# Editing a nanobody against a Pseudonocardia carrier domain-containing protein

The target was a carrier domain-containing protein from an unclassified Pseudonocardia.

Target sequence: MATHAFPEAEAAIIALILDNNPELTTVDPGEDLIESRLIDSLQFVEVLAIIEDAIGHEVDVSRLTVNDFRSLDAIARTFFTNDVGASA

Starting nanobody (both chains numbered sequentially): QVQLQESGGGLVQAGGSLRLSCAASGSSISDYDIGWYRQAPGKQRELVAHSFGATYALYADSVKGRFTISRDNAKNTVYLQMNSLKPEDTAVYYCNAVPKTRNRLSEPYWGQGTQVTVSS

Predicted starting complex, target first:
């Protein structure tokens, strides 16, 4: 598979989270990013920018729900048609 | 430290509306990300709406399109407008405030809750 859109976006999001949470070494793909407070209002904007760069268009947050954004797995399902990244 | 007090709960018929208030004291709500949670008897607490600063909000699937979180900084108050209420919305509703910060070690502050009961 030639596309790597989600793996690159995922790595960038993980790096952002780890940079802001030095006690962590990994981020569980199923972990609740909102209730665990691994992202806050500043990080939310940065995560959106990473996703938008990867998918090539702006994200309309008004169309999202908590479940669409709650974890790395949810982001993959919502924005990257599946984990094969072919939706580019 | 911020203190939060919810109000506006009560009994309402299905299809009706309520507006919950979360009045803050001790600090400005502009320094916090605000969430609304609910807990029905025998159920786990669930996130209903979360405000990322003043710009973005996310809602649970079950309330999207019916509930709206908003802020009034002049009154130091956060609201949850609940429209088209259903019996399954019956719960104690809590607001919480999380200081805007770059790590999850920040303590959240919780209100005491307000009961919402939606009759069929």

All structures and binding effects described here were computed, not measured.

## Ser106→Thr

The binder's Ser106, in CDR3, made a backbone hydrogen bond to target Arg37. Substituting threonine left predicted binding essentially unchanged. The bond survived, as suits an interaction that does not depend on the side chain. The starting design remained the template.

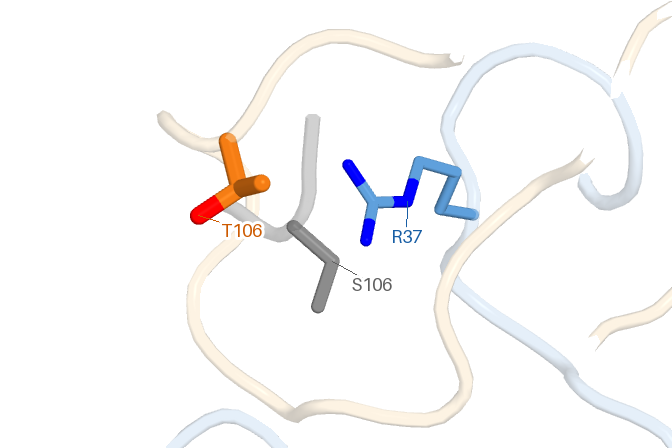
Ser106→Thr near target Arg37, with the old side chain in gray (overlaid on the new pose), the new one in orange and target residues in blue. In every panel, a dashed line is a polar contact in that particular model; a bond that most other predictions lack is treated as absent in the text.

## Val98→Asn/Asn103→Gly/Ser106→Thr

In CDR3, Val98 lay against target Arg37, Asn103 grazed it and Ser106 bonded to it through the backbone. The three edits improved predicted affinity, and this mutant became the template.

Asn98 and Thr106 kept their predecessors' contacts, Gly103 brushed target Asn20, and binder Arg104 lost a salt bridge and a hydrogen bond, so the contacts did not explain the gain. Since Thr106 alone had been neutral, the other edits probably mattered more.

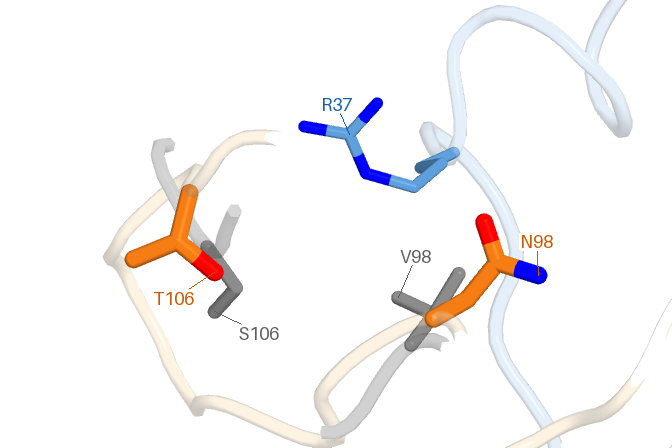
Val98→Asn and Ser106→Thr beside target Arg37.

## Lys100→Leu/Arg102→Leu/Glu107→Ser

Binder Arg102 rested on target Leu42, while Lys100 skimmed target Asp40 and Ser41, and Glu107 skimmed target Arg37. Modelled binding was impaired in this mutant. The nanobody adopted a different pose, with Leu100 faintly touching target Ala2 and Thr3, and neither Leu102 nor Ser107 in steady contact. Removing three charges at once may have unsettled CDR3.

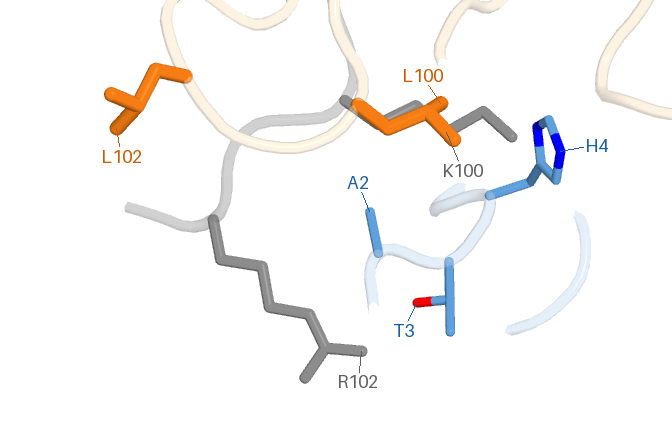
Arg102→Leu and Lys100→Leu near target Ala2, Thr3 and His4, with the old binder overlaid on the new pose.

## Thr101→Lys/Gly103→Thr

Binder Thr101 and Gly103 lightly touched target Asp40 and Asn20, respectively. Next to the template, the mutant was predicted to bind far worse. Neither new residue held a steady contact. Such slight contacts hardly accounted for the drop, but larger side chains may have altered the loop's shape.

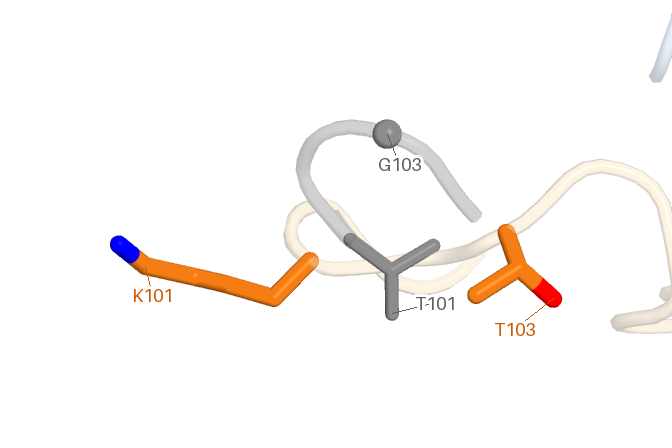
Gly103→Thr and Thr101→Lys, with the old binder overlaid on the new pose and no target residue close enough to draw.

## Pro108→Ala

Pro108, late in CDR3, grazed target Arg37. With alanine there, computed engagement of the target stayed about the same, and the template was retained. Ala108 made the same marginal contact, suggesting that the proline ring was dispensable.

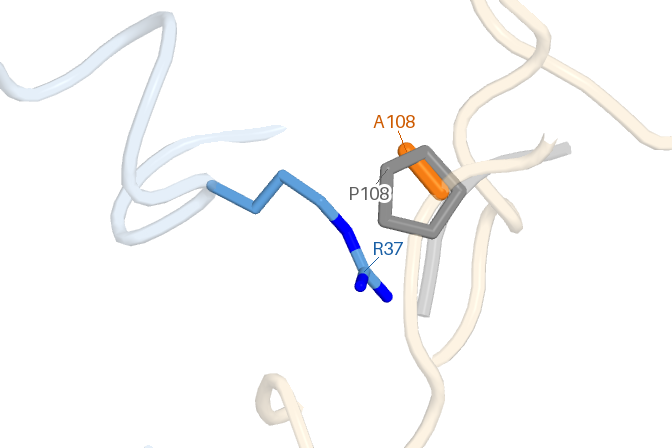
Pro108→Ala beside target Arg37.

## Leu58→Arg/Pro108→Leu

Leu58, in CDR2, nestled against target Phe44, Leu64, Thr65, Val66 and Phe69, whereas binder Pro108 only brushed target Arg37. These edits badly hurt predicted binding, and no reliable pose emerged. Placing a charge in a largely hydrophobic patch was the likelier cause, although Leu108 was not tested alone.

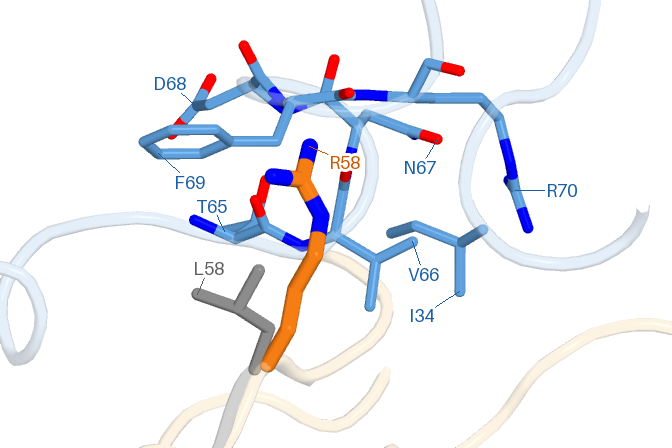
Leu58→Arg, overlaid on the earlier pose, among target Ile34, Val66, Phe69 and their neighbors.

## Phe52→Asp/Leu58→Met

Phe52, also in CDR2, contacted target Ile34, Asp40, Ser41 and Phe44, and binder Leu58 occupied the adjoining hydrophobic patch. Predicted affinity weakened sharply, and the complex could not be modelled with confidence. Methionine was a conservative replacement, so suspicion fell mainly on Asp52, which removed an aromatic ring and could have brought negative charge near target Asp40.

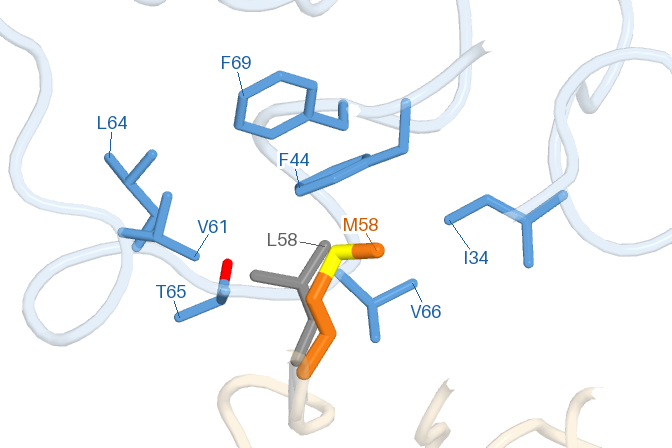
Leu58→Met, overlaid on the earlier pose, near target Phe44, Leu64, Val66 and Phe69.

## Asp33→His/Asn98→Trp

Asp33, in CDR1, hydrogen-bonded to both the side chain and the backbone of target Ser41, and binder Asn98 lay against target Arg37. Modelled binding was severely impaired, with no dependable pose. Histidine may have broken the paired bonds, or tryptophan may have been too bulky.

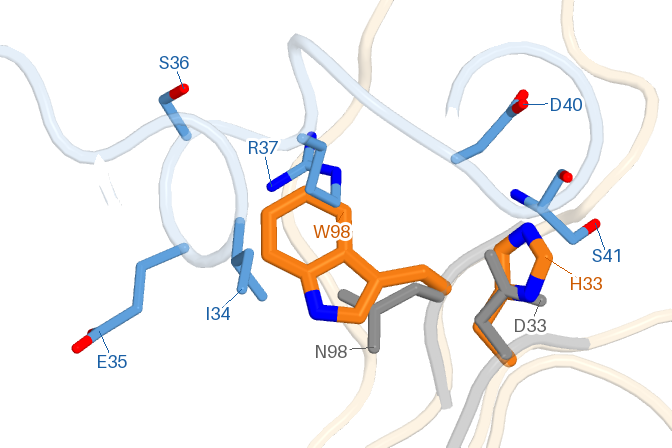
Asp33→His and Asn98→Trp, overlaid on the earlier pose, near target Arg37, Asp40 and Ser41.

## Thr55→Arg/Lys100→Ile

Thr55, in CDR2, had no steady target contact, and binder Lys100 skimmed target Asp40 and Ser41. Compared with the template, this mutant was predicted to bind better, and both edits were carried forward.

Ile100 packed against target Leu42, while Arg55 still found no stable partner. Target Asp40 gained a contact with binder Asp33 and a hydrogen bond with the backbone of binder Thr101. The new hydrophobic pairing plausibly anchored CDR3, though the two edits were never separated.

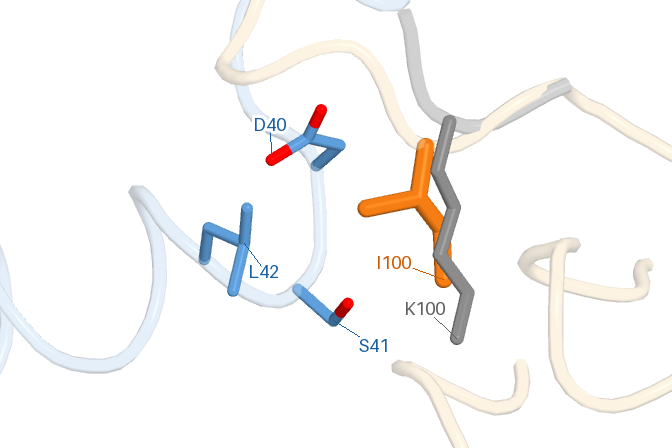
Lys100→Ile near target Asp40, Ser41 and Leu42.

## Leu58→Ser/Pro108→Leu

In the new template, Leu58 met target Leu64, Thr65, Val66 and Phe69, and Pro108 rested on target Arg37. Computed engagement fell steeply in the mutant, leaving no trustworthy pose. Serine was probably too small and polar for the patch, but Leu108 again accompanied the edit and could have contributed.

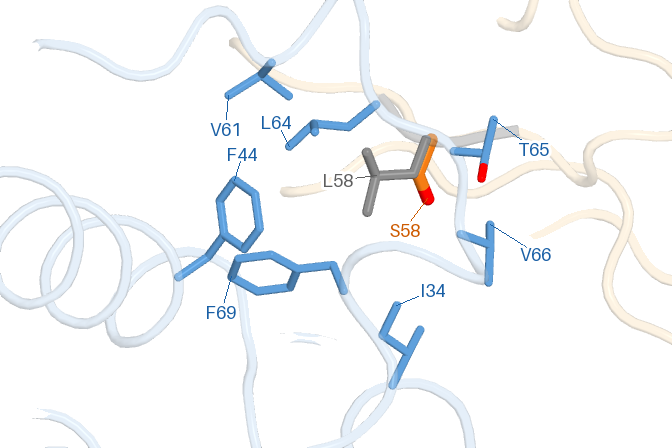
Leu58→Ser, overlaid on the earlier pose, near target Leu64, Thr65, Val66 and Phe69.

## Tyr59→Ser

Tyr59, in CDR2, formed a backbone-to-backbone hydrogen bond with target Val66. The edit made little difference to predicted binding and was not kept. Ser59 preserved the bond while nearby contacts reshuffled, so this position apparently contributed through its main chain.

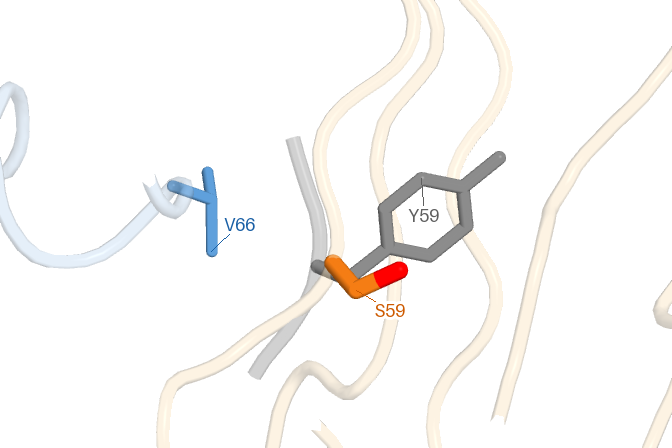
Tyr59→Ser beside target Val66.

## Phe52→Leu/Leu105→Glu

Binder Phe52 spanned target Ile34, Ile39, Asp40, Ser41 and Phe44. Leu105, in CDR3, lay on target Leu38 and made a backbone hydrogen bond to target Asn21. Together the edits weakened predicted affinity.

Leu52 reached only Ser41 and Phe44 of the target, Glu105 had no steady contact, and two other CDR3 hydrogen bonds disappeared. Both edits gave up nonpolar packing, so either could have been responsible.

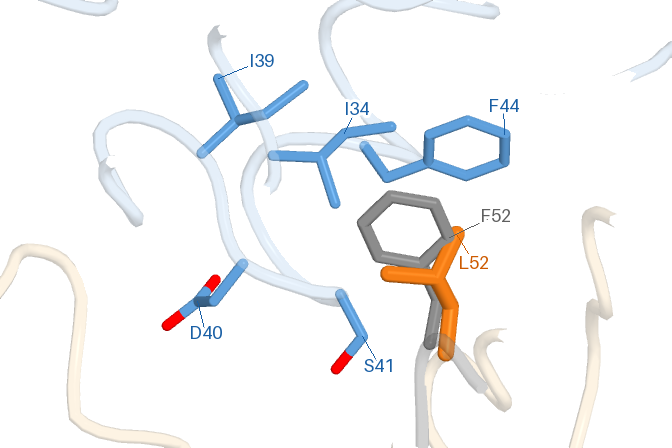
Phe52→Leu near target Ile34, Ile39, Asp40, Ser41 and Phe44.

## Thr101→Gly

Binder Thr101 hydrogen-bonded through its backbone to target Asp40. Modelled binding improved with glycine, and this mutant became the template.

Gly101 kept the bond. Binder Arg104 now packed against target Arg37 and Leu38, although binder Arg102 lost its contacts with target Asn20, Asp40 and Leu42, and binder Asp33 came close to the like charge of target Asp40. Glycine's backbone freedom may have let the loop settle more favorably.

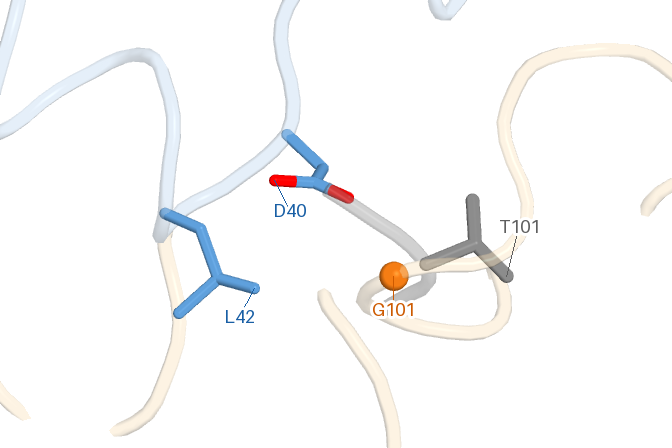
Thr101→Gly near target Asp40 and Leu42.

## Tyr56→Gly/Leu58→Gly

In CDR2, Tyr56 covered target Phe44, Leu48 and Val61, and Leu58 covered target Leu64, Thr65, Val66 and Phe69. Relative to the template, the mutant was expected to bind much worse.

Gly56 made no steady contact, and Gly58 only grazed target Val66. Binder Arg55 moved onto target Phe44, Val45 and Leu48, but apparently could not replace two large side chains on this hydrophobic surface.

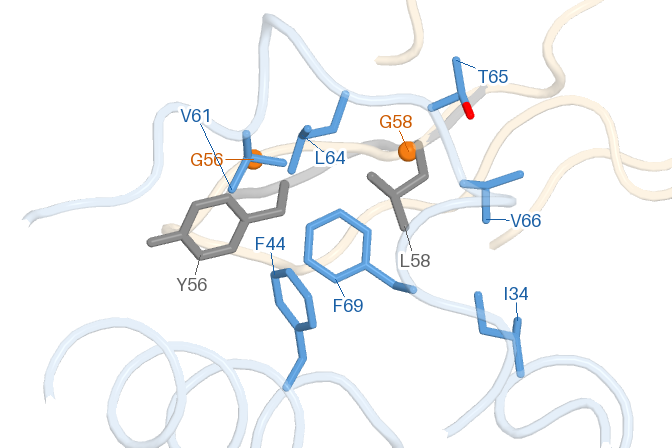
Tyr56→Gly and Leu58→Gly near target Phe44, Val61, Leu64, Val66 and Phe69.

## Gly103→Asp/Pro108→Arg

Binder Gly103 brushed target Asn20, Asn21 and Arg37, and Pro108 rested on that same arginine. Predicted engagement persisted at about the same level, so the template stood.

Asp103 had no steady contact. Arg108 hydrogen-bonded to the backbone of target Glu35, but also placed its positive charge beside target Arg37. The gain and the repulsion may have cancelled.

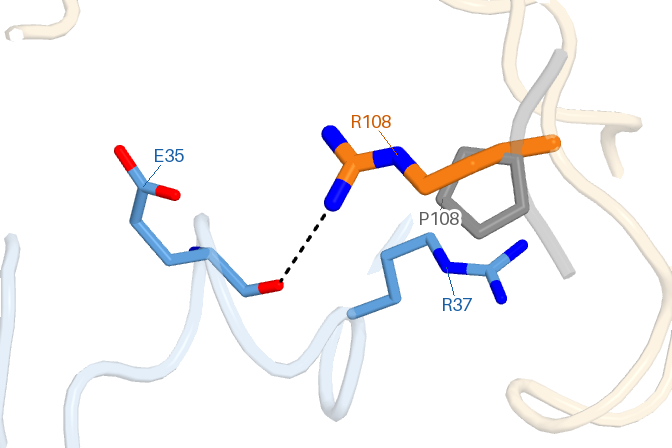
Pro108→Arg near target Glu35 and Arg37.

## Gly53→Ala/Ala57→Val/Ile100→Phe

In CDR2, Gly53 and Ala57 lightly touched target Ser41 and Val61, respectively, while binder Ile100 packed against target Leu42. The three edits greatly hurt predicted binding.

Ala53 gained a backbone hydrogen bond to target Ser41, Val57 still grazed target Val61, and Phe100 spread over target Asp40, Ser41 and Leu42. These contacts did not explain the loss. All three side chains had grown, so crowding was one possibility.

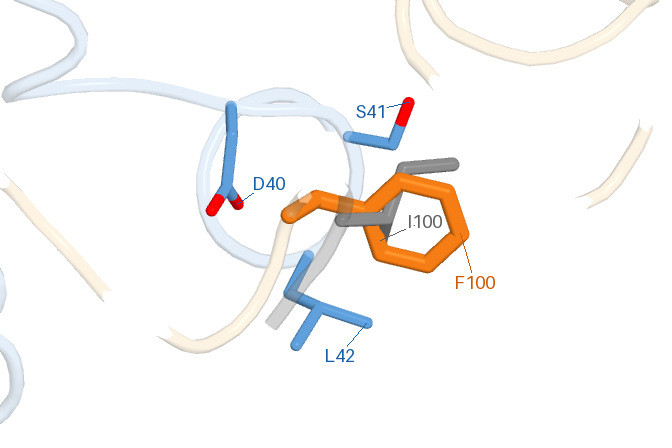
Ile100→Phe near target Asp40, Ser41 and Leu42.

## Gly53→Ser/Gly101→Lys

Binder Gly53 skimmed target Ser41, and Gly101 made a backbone hydrogen bond to target Asp40. Predicted affinity was weaker in this mutant. Both contacts remained, but binder Arg104 no longer packed against target Arg37. As threonine had also fared worse than glycine at position 101, a side chain there may have constrained the loop, though Ser53 could have shared the blame.

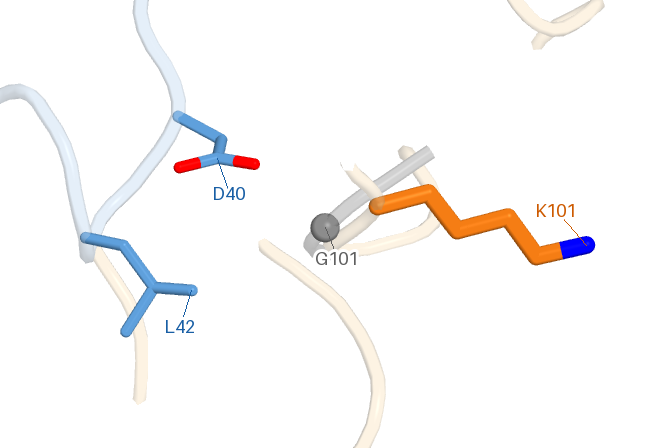
Gly101→Lys near target Asp40 and Leu42.

## What the predictions favored

The best design carried Thr55→Arg/Val98→Asn/Lys100→Ile/Thr101→Gly/Asn103→Gly/Ser106→Thr. It was predicted to bind far better than the starting nanobody, with a confidently modelled interface.

Final sequence: QVQLQESGGGLVQAGGSLRLSCAASGSSISDYDIGWYRQAPGKQRELVAHSFGARYALYADSVKGRFTISRDNAKNTVYLQMNSLKPEDTAVYYCNANPIGRGRLTEPYWGQGTQVTVSS

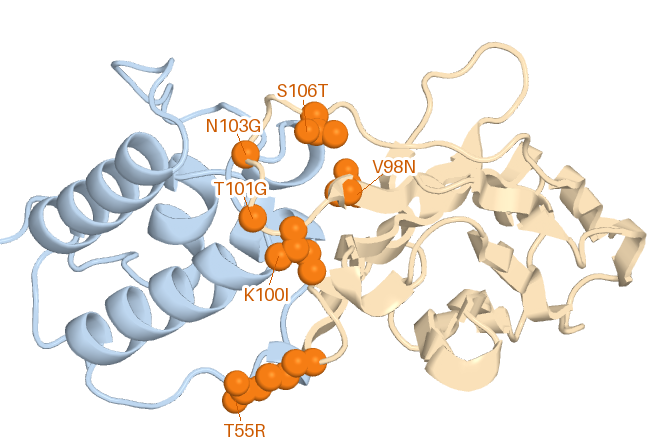
The final complex, with the target in pale blue, the binder in pale orange and side chains that differ from the start as orange spheres.

The predictions favored large aromatic or aliphatic side chains at binder positions 52, 56 and 58, covering the hydrophobic surface formed by target Ile34, Phe44, Leu48, Val61, Val66 and Phe69. Binder Asp33 supplied paired hydrogen bonds to target Ser41. In CDR3, the preferred arrangement had isoleucine at 100 against target Leu42, glycine at 101 bonding to target Asp40, and Arg104 forming a salt bridge with target Glu23.

Binder positions 59 and 106, which bonded through their backbones, tolerated the substitutions tried, and position 108 accepted alanine. The changes to avoid were small or charged residues on the hydrophobic surface and added bulk at binder positions 53 and 101, although most of that evidence came from combined edits.